# Reshaping a minibinder against a Pseudobacteroides STAS domain

The starting design is a 71-residue minibinder that lays two helices against its target, the sulfate transporter/antisigma-factor antagonist STAS protein from Pseudobacteroides.

Target sequence: MDRTNSSDIILITNTVHGNNLTICFSGYLVYQNSGLAKEKLNENYKDSDGYILDFSKVTRIDSTGFGLILNFMSKKPKNSPVVAVVCDEFIMELFKITKIDRLVPLCSSIDEALKLISK

Starting binder sequence: MLEELKEIFETFIYLMLDLVREFIREVKKTTKDPEEREKLTEIFLKHMKEFAKEMEKNFNKIVERIKEEEN

Here is the predicted structure of the unmutated complex.
Amino acid sequence: MDRTNSSDIILITNTVHGNNLTICFSGYLVYQNSGLAKEKLNENYKDSDGYILDFSKVTRIDSTGFGLILNFMSKKPKNSPVVAVVCDEFIMELFKITKIDRLVPLCSSIDEALKLISK
Amino acid sequence: MLEELKEIFETFIYLMLDLVREFIREVKKTTKDPEEREKLTEIFLKHMKEFAKEMEKNFNKIVERIKEEEN
Repeated sequence: MDRTNSSDIILITNTVHGNNLTICFSGYLVYQNSGLAKEKLNENYKDSDGYILDFSKVTRIDSTGFGLILNFMSKKPKNSPVVAVVCDEFIMELFKITKIDRLVPLCSSIDEALKLISK
Repeated sequence: MLEELKEIFETFIYLMLDLVREFIREVKKTTKDPEEREKLTEIFLKHMKEFAKEMEKNFNKIVERIKEEEN
């Protein structure tokens, strides 16, 4: 009965920027939808030379949402760099509090991500 | 970097415990029947335990990748 709840709001899509697979997250990455989010991420995942994880449209994230990032990092090809796009200062602070920013470099736009990932 | 990865995992575990505490508070507010509260809590804790095991496996894979890159 919670399917119309705000916790059901999650959209995951993909596109290509240069030689990188960009995975776009939109809405909530929280425990209430973590199973669905994992399914949608798997549907949008492909092996790639590099990855941009775009969180610019994410408005809420909890430990299960950050766990999704750990799952991704464990499954991607070994030598494929990953950068994350985070625009909202509150969400960015959450990445820093969890210290995920020490595992995945953060930037504020796709353009910055493309420069960072090519270094 | 391995020490930083340990900190990341420890912080993750701490946040998972906070999520469990938050869930228990919310189910007490929204579910009046004590038996139903116990059932919902058991289901949630089972899923969180499975989630924690998966995250430990994922964390160990990330550690292995970092060790290989540093060598």

Helix 1 runs from the target's Arg102, Lys99 and Thr98 toward its Asp62 and Tyr31. Helix 2 stretches from that same tyrosine, past the target's Gly67, Leu70 and Ser74, to its Lys78.

All structures and outcomes here are model predictions, untested by experiment. Each mutant changes the binder and is compared with the template, the best design up to that point.

## Around the target's Asp62 and Asn71

What does p.Leu19Asp do to a leucine that rests against the target's Tyr31 and Asp62? Predicted affinity is higher, and the mutant becomes the template. Asp19 hydrogen-bonds to the target's Ser63, including its backbone, while binder Leu15 and Met16 settle against that serine. These bonds probably outweigh the repulsion from Asp62.

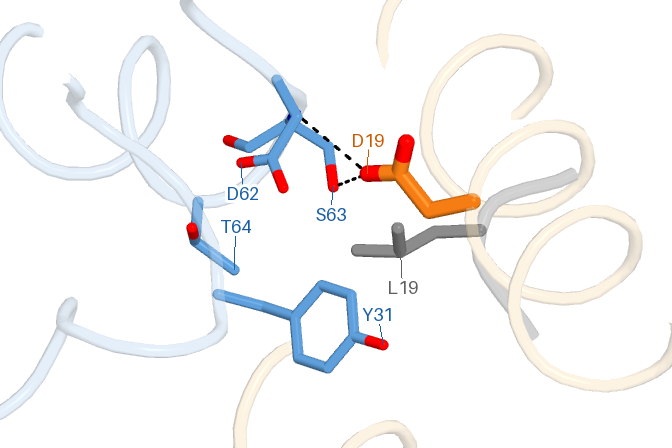
The p.Leu19Asp site beside target Tyr31, Asp62 and Ser63, with the old side chain gray, the new one orange and target residues blue. Each close-up shows one of several predicted models, with close polar atoms joined by dashes; a bond that most other predictions lack is treated as absent in the text.

What if p.Asp19Lys reverses the charge of the aspartate bonded to the target's Ser63? The mutant is predicted to bind far worse, and no reliable pose emerges. Although lysine complements the target's Asp62 in charge, it cannot accept a backbone hydrogen bond, which may matter more here.

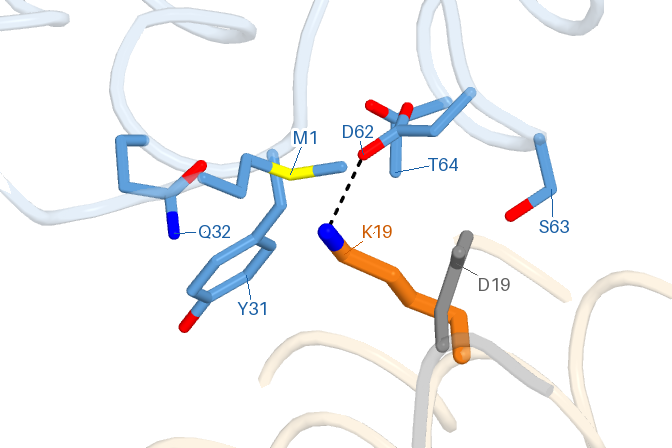
The p.Asp19Lys site with target Tyr31, Asp62, Ser63 and Thr64.

How does p.Glu54Tyr fare, replacing a salt bridge partner of the target's Lys38? It is strongly disfavored by the calculation, which cannot place the binder with confidence. Lost charge pairing is a plausible cause, as is the bulk of the ring.

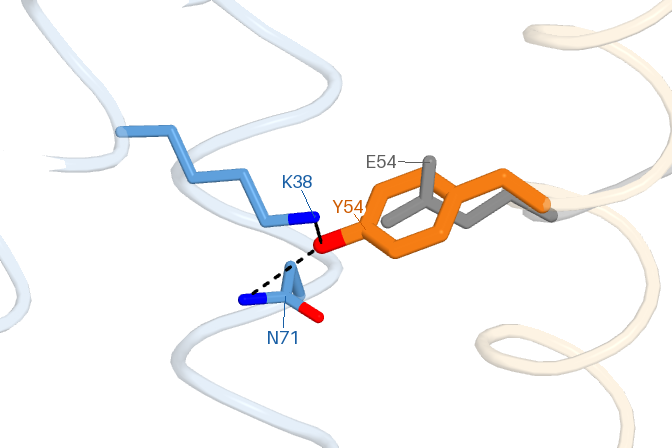
The p.Glu54Tyr site with target Lys38 and Asn71.

What follows from p.Asn58Met, where the asparagine touches the target's Asn71 and hydrogen-bonds to its Ser74? Predicted affinity is lower, and the pose is uncertain. A long nonpolar side chain may be a poor match for these polar neighbors.

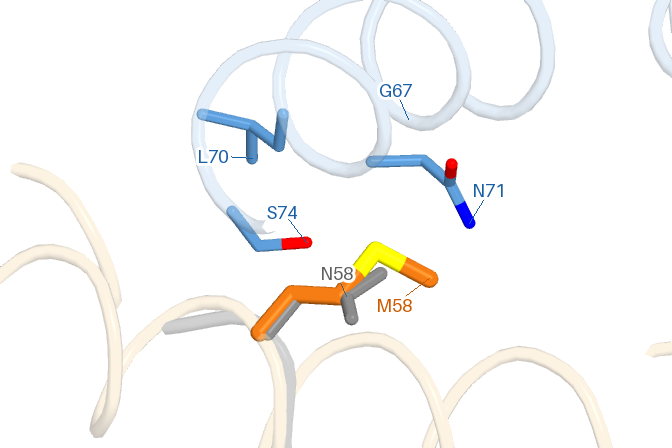
The p.Asn58Met site with target Leu70, Asn71 and Ser74.

## Helix 1, from the target's Tyr31 to its Phe66

What does p.Phe23Tyr change for a ring that only grazes the target's Tyr31? This mutant is predicted to bind far better and takes over as the template. Tyr23 packs against Tyr31, binder His47 hydrogen-bonds to it, and binder Met48 joins the cluster. Binder Asn58 also gains a bond to the target's Asn71. The added hydroxyl may help the whole binder seat itself, though the contacts do not show how.

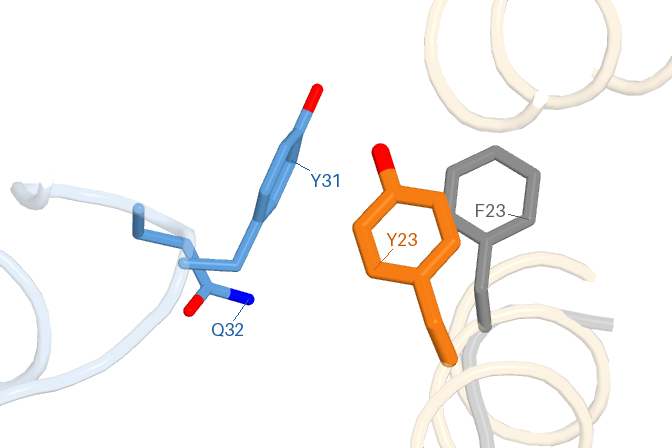
The p.Phe23Tyr site with target Tyr31 and Gln32.

How do p.Phe12Val, p.Asp19Glu and p.Asn58Ser act together? Phe12 lies on the target's Ser63, Phe66, Gly67 and Leu70, Asp19 bonds to its Ser63, and Asn58 bonds to its Asn71 and Ser74. The calculation favors the combination, and all three mutations are carried forward.

Val12 now reaches the target's Thr98, Glu19 preserves the Ser63 bonds, and Ser58 keeps the Asn71 bond. Binder Ile8 and Phe9 meet the target's Leu70, although some contacts with its Tyr31 and Arg102 disappear. A smaller residue 12 might let the helix nestle closer, but this mutant cannot apportion the credit.

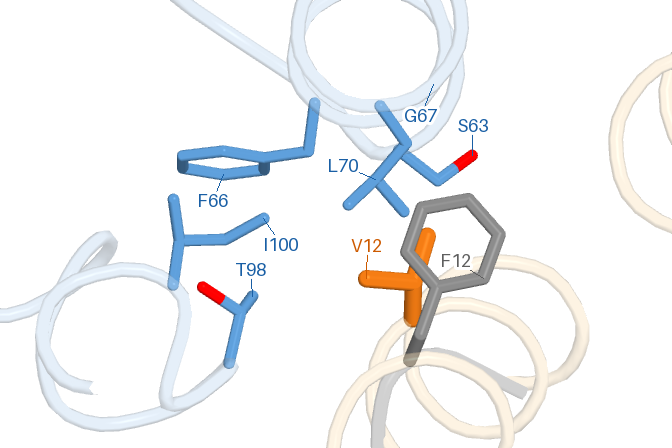
The p.Phe12Val site with target Ser63, Phe66, Leu70 and Thr98.

What happens when p.Met16Gln alters a methionine that just brushes the target's Ser63? The mutant is predicted to bind worse. Gln16 packs on the serine, but binder Ile8 and Phe9 leave the target's Leu70, and binder Glu7 loses its salt bridge to Arg102. The local gain seems to come with a shift of the helix.

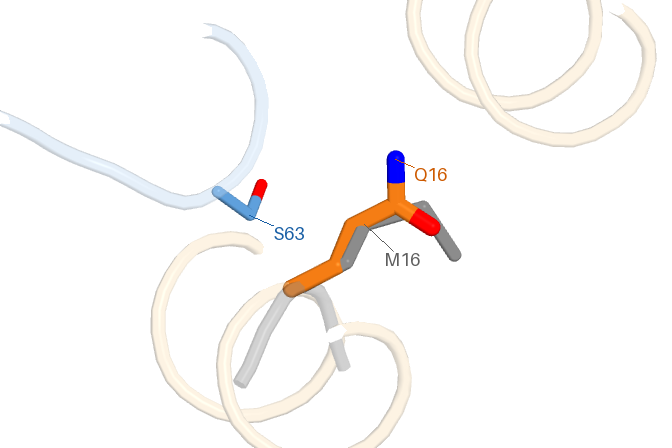
The p.Met16Gln site with target Ser63.

## Along helix 2

What comes of pairing p.Glu54Lys with p.Ile62Arg? Glu54 bridges to the target's Lys38, and Ile62 rests on its Met73 and Ser74. Predicted affinity is much lower, with no dependable pose. One mutation faces a lysine with a like charge and the other puts a charge on a largely nonpolar patch, so either could be responsible.

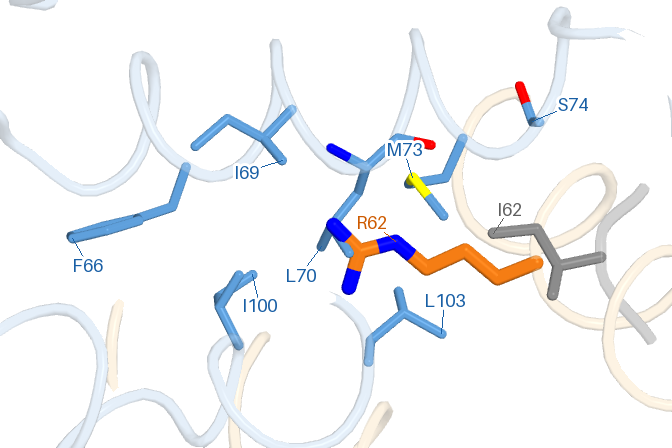
The p.Ile62Arg site with target Leu70, Met73, Ser74 and Leu103, the mutant being laid onto the earlier design's pose.

What is the effect of p.Arg65Trp? The arginine hydrogen-bonds to the target's backbone at Met73, Ser74 and Lys76, close to that lysine's positive charge. The calculation disfavors the mutant. Trp65 lies against the target's Met73, Ser74 and Lys78 without those bonds, suggesting that they are worth more than the new packing or the relief from repulsion.

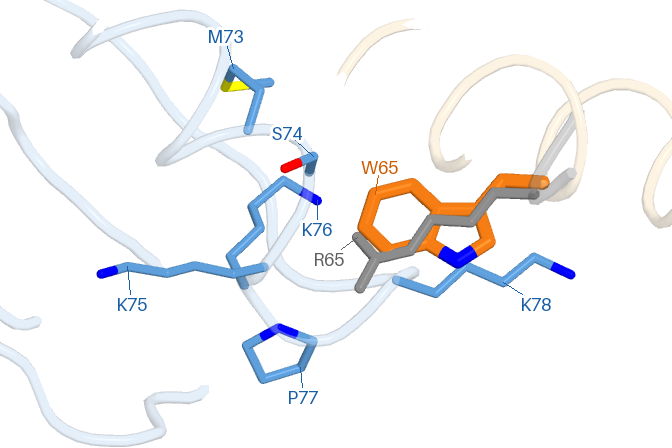
The p.Arg65Trp site with target Met73, Ser74, Lys76 and Lys78.

How much does p.Phe44Ala matter, given that the phenylalanine leans on the target's Tyr31? Predicted affinity is about the same, and the template stays. Ala44 makes no lasting contact, and binder Tyr23 and His47 also lose interactions with Tyr31, while small gains appear at the target's Gly67 and Leu70. The ring at 44 seems dispensable.

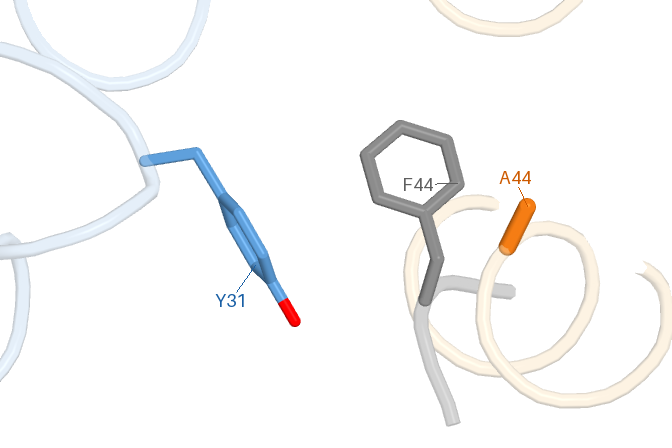
The p.Phe44Ala site with target Tyr31.

What about p.Met16Tyr with p.Lys61Arg, where the methionine skims the target's Ser63 and the lysine lies on its Ser74? The pair is predicted to bind far worse. Tyr16 contacts the target's Ser63 and Thr64, and Arg61 bonds to its Ser74 backbone, but binder His47, Met48 and Phe51 all lose contacts. The tyrosine may crowd helix 2 aside, though its effect cannot be separated from the arginine's.

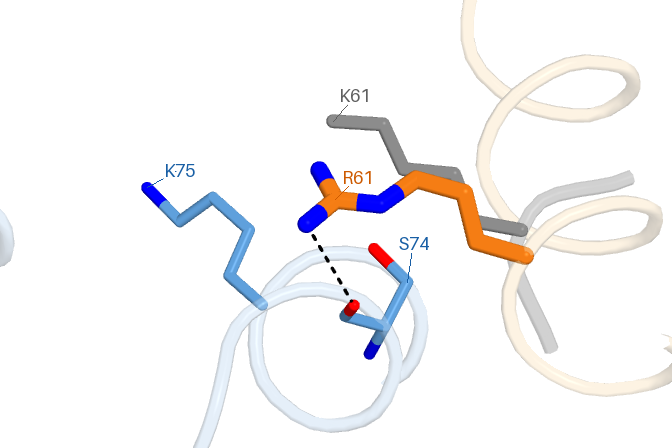
The p.Lys61Arg site with target Ser74 and Lys75.

What difference does p.Glu68Met make at the salt bridge to the target's Lys78? Predicted binding is essentially unchanged, so the mutation is not retained. Met68 finds no steady partner. A charge pair at the rim, probably well exposed to water, appears to add little.

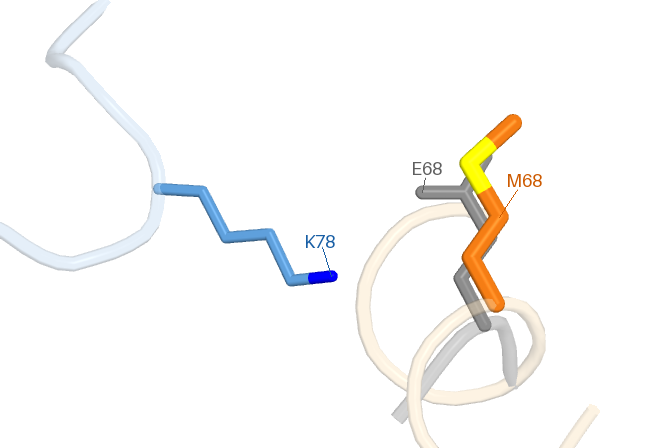
The p.Glu68Met site with target Lys78.

## Near the target's Thr98 and Gly67

How does the binder respond to p.Thr11Ser plus p.Phe44His, at residues touching the target's Thr98 and Tyr31 respectively? Predicted affinity is higher, and both mutations enter the template. Each new residue keeps its predecessor's partner. Binder Met16, Phe51 and Met55 gain contacts with the target's Ser63, Ser34 and Gly67, while binder Ile8, Phe9 and Tyr23 give some up. These exchanges do not clearly explain the gain or single out either mutation.

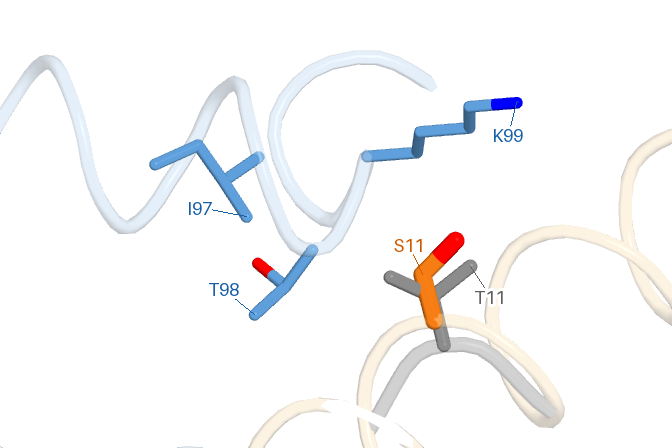
The p.Thr11Ser site with target Ile97, Thr98 and Lys99.

What results from combining p.Glu4Asp, p.Ile8Trp and p.His44Lys? Glu4 hardly reaches the target's Arg102, Ile8 sits on its Lys99 and Ile100, and His44 meets its Tyr31. The mutant is heavily disfavored by the calculation.

Trp8 spreads over a patch that includes the target's Ile69, Leu70, Met73 and Leu103, Asp4 touches its Arg102 and Leu103, and Lys44 nearly lets go of Tyr31. Broader contact evidently need not mean a better fit, and the cause cannot be pinned on one mutation.

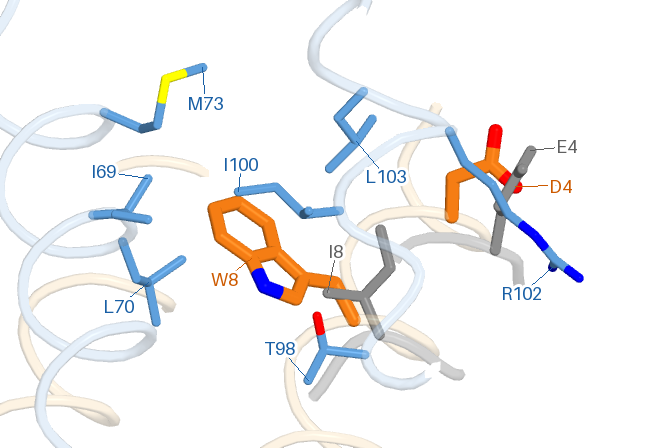
The p.Ile8Trp and p.Glu4Asp sites with target Leu70, Met73, Ile100, Arg102 and Leu103.

What do p.Met55Tyr and p.Lys57Glu do jointly, when Met55 covers the target's Gly67 and Lys57 has no regular partner? The calculation shows no real preference, leaving the template in place. Tyr55 extends to the target's Leu70, and Glu57 remains unengaged. Binder His47 gains a hydrogen bond to the target's Ser34 as binder Phe51 leaves it, so the changes may cancel.

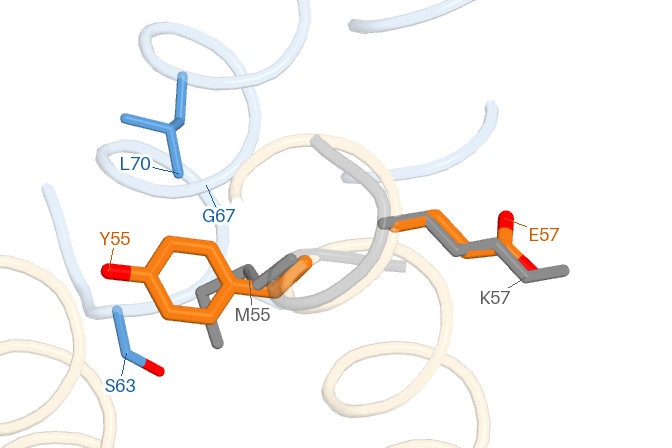
The p.Met55Tyr and p.Lys57Glu mutant near target Ser63, Gly67 and Leu70.

And what does p.Met55Tyr do alone, over the target's Gly67? Predicted affinity again holds level, and Met55 stays. The ring adds contact with the target's Leu70, while binder Phe51 moves from Ser34 toward Ser63 and Gly67. Glycine's lack of a side chain probably leaves room for either residue, and the charge at 57 seems unimportant.

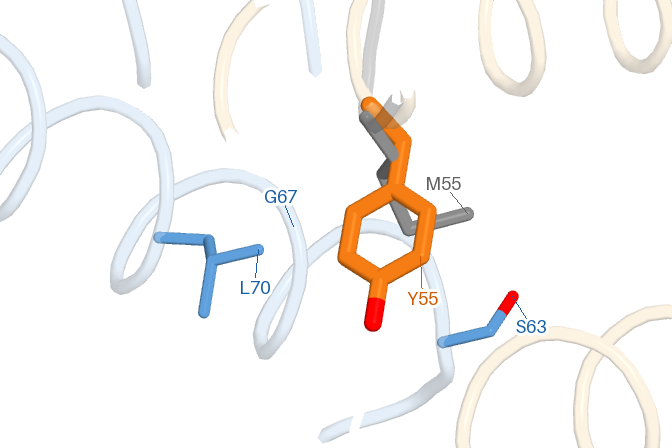
The p.Met55Tyr site with target Ser63, Gly67 and Leu70.

What happens when p.Val12Phe restores the original ring, in place of a valine lodged among the target's Ser63, Phe66, Thr98 and Ile100? The mutant is predicted to bind much worse. Phe12 retains only Ser63, and binder Ile8 and Met16 lose their hold on Ile100 and Ser63. The ring appears too large for this hollow, which supports a role for valine in the earlier combined gain.

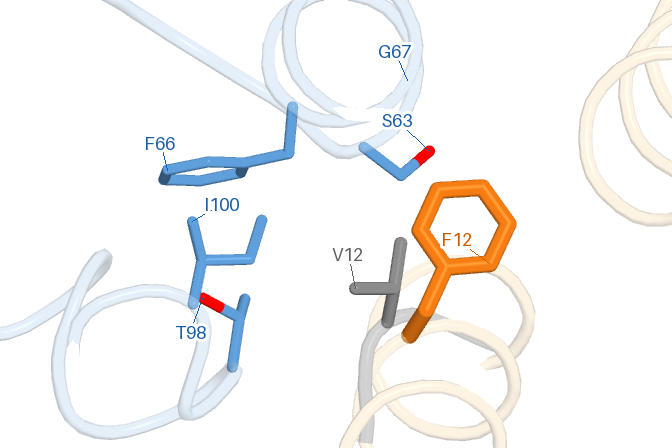
The p.Val12Phe site with target Ser63, Phe66, Thr98 and Ile100.

How do p.Ile8Tyr, p.Glu19Ser and p.Ile62Leu fare together? Ile8 contacts the target's Lys99 and Ile100, Glu19 bonds to its Ser63, and Ile62 lies across its Leu70, Met73, Ser74 and Leu103. Predicted affinity is far lower, and the binder's position is unresolved. Added bulk at 8, shorter reach at 19 or altered branching at 62 could each contribute.

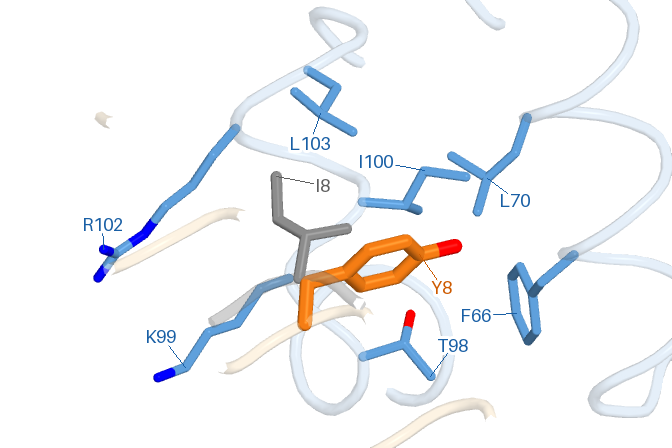
The p.Ile8Tyr site with target Leu70, Lys99, Ile100 and Leu103.

## What this target wants from a binder

The best design overall carries p.Thr11Ser, p.Phe12Val, p.Leu19Glu, p.Phe23Tyr, p.Phe44His and p.Asn58Ser. It is predicted to bind far better than the start, with a confidently modelled interface.

Final binder sequence: MLEELKEIFESVIYLMLDEVREYIREVKKTTKDPEEREKLTEIHLKHMKEFAKEMEKSFNKIVERIKEEEN

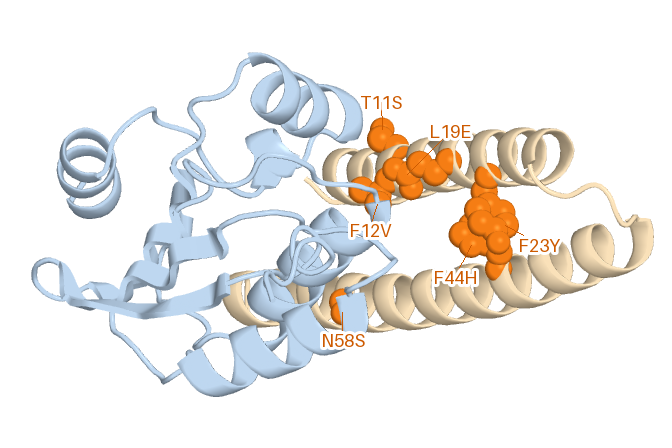
The final complex, with the target pale blue, the binder pale orange and side chains that differ from the start as orange spheres.

On binder helix 1, the predictions favor a compact valine at 12 against the target's Phe66, Thr98 and Ile100. They favor an acidic residue at 19 that hydrogen-bonds to the target's Ser63, despite the nearby Asp62. Tyrosine is strongly preferred to phenylalanine at 23, although its direct contact with the target's Tyr31 does not persist in the final model. Methionine at 16 outperforms glutamine.

On helix 2, they favor Glu54 opposite the target's Lys38, a small polar residue at 58, and Arg65 bonded to the target's backbone. Ile8 and Ile62 provide nonpolar packing and seem worth keeping, though they were changed only alongside other mutations. Ser11 and His44 are favored as a pair. Binder positions 44, 55, 57 and 68 tolerate some change.

The calculations argue against phenylalanine at 12, lysine at 19, tyrosine at 54, methionine at 58 and tryptophan at 65. With less certainty, they also argue against large rings at 8 and 16 and positive charges at 54 and 62.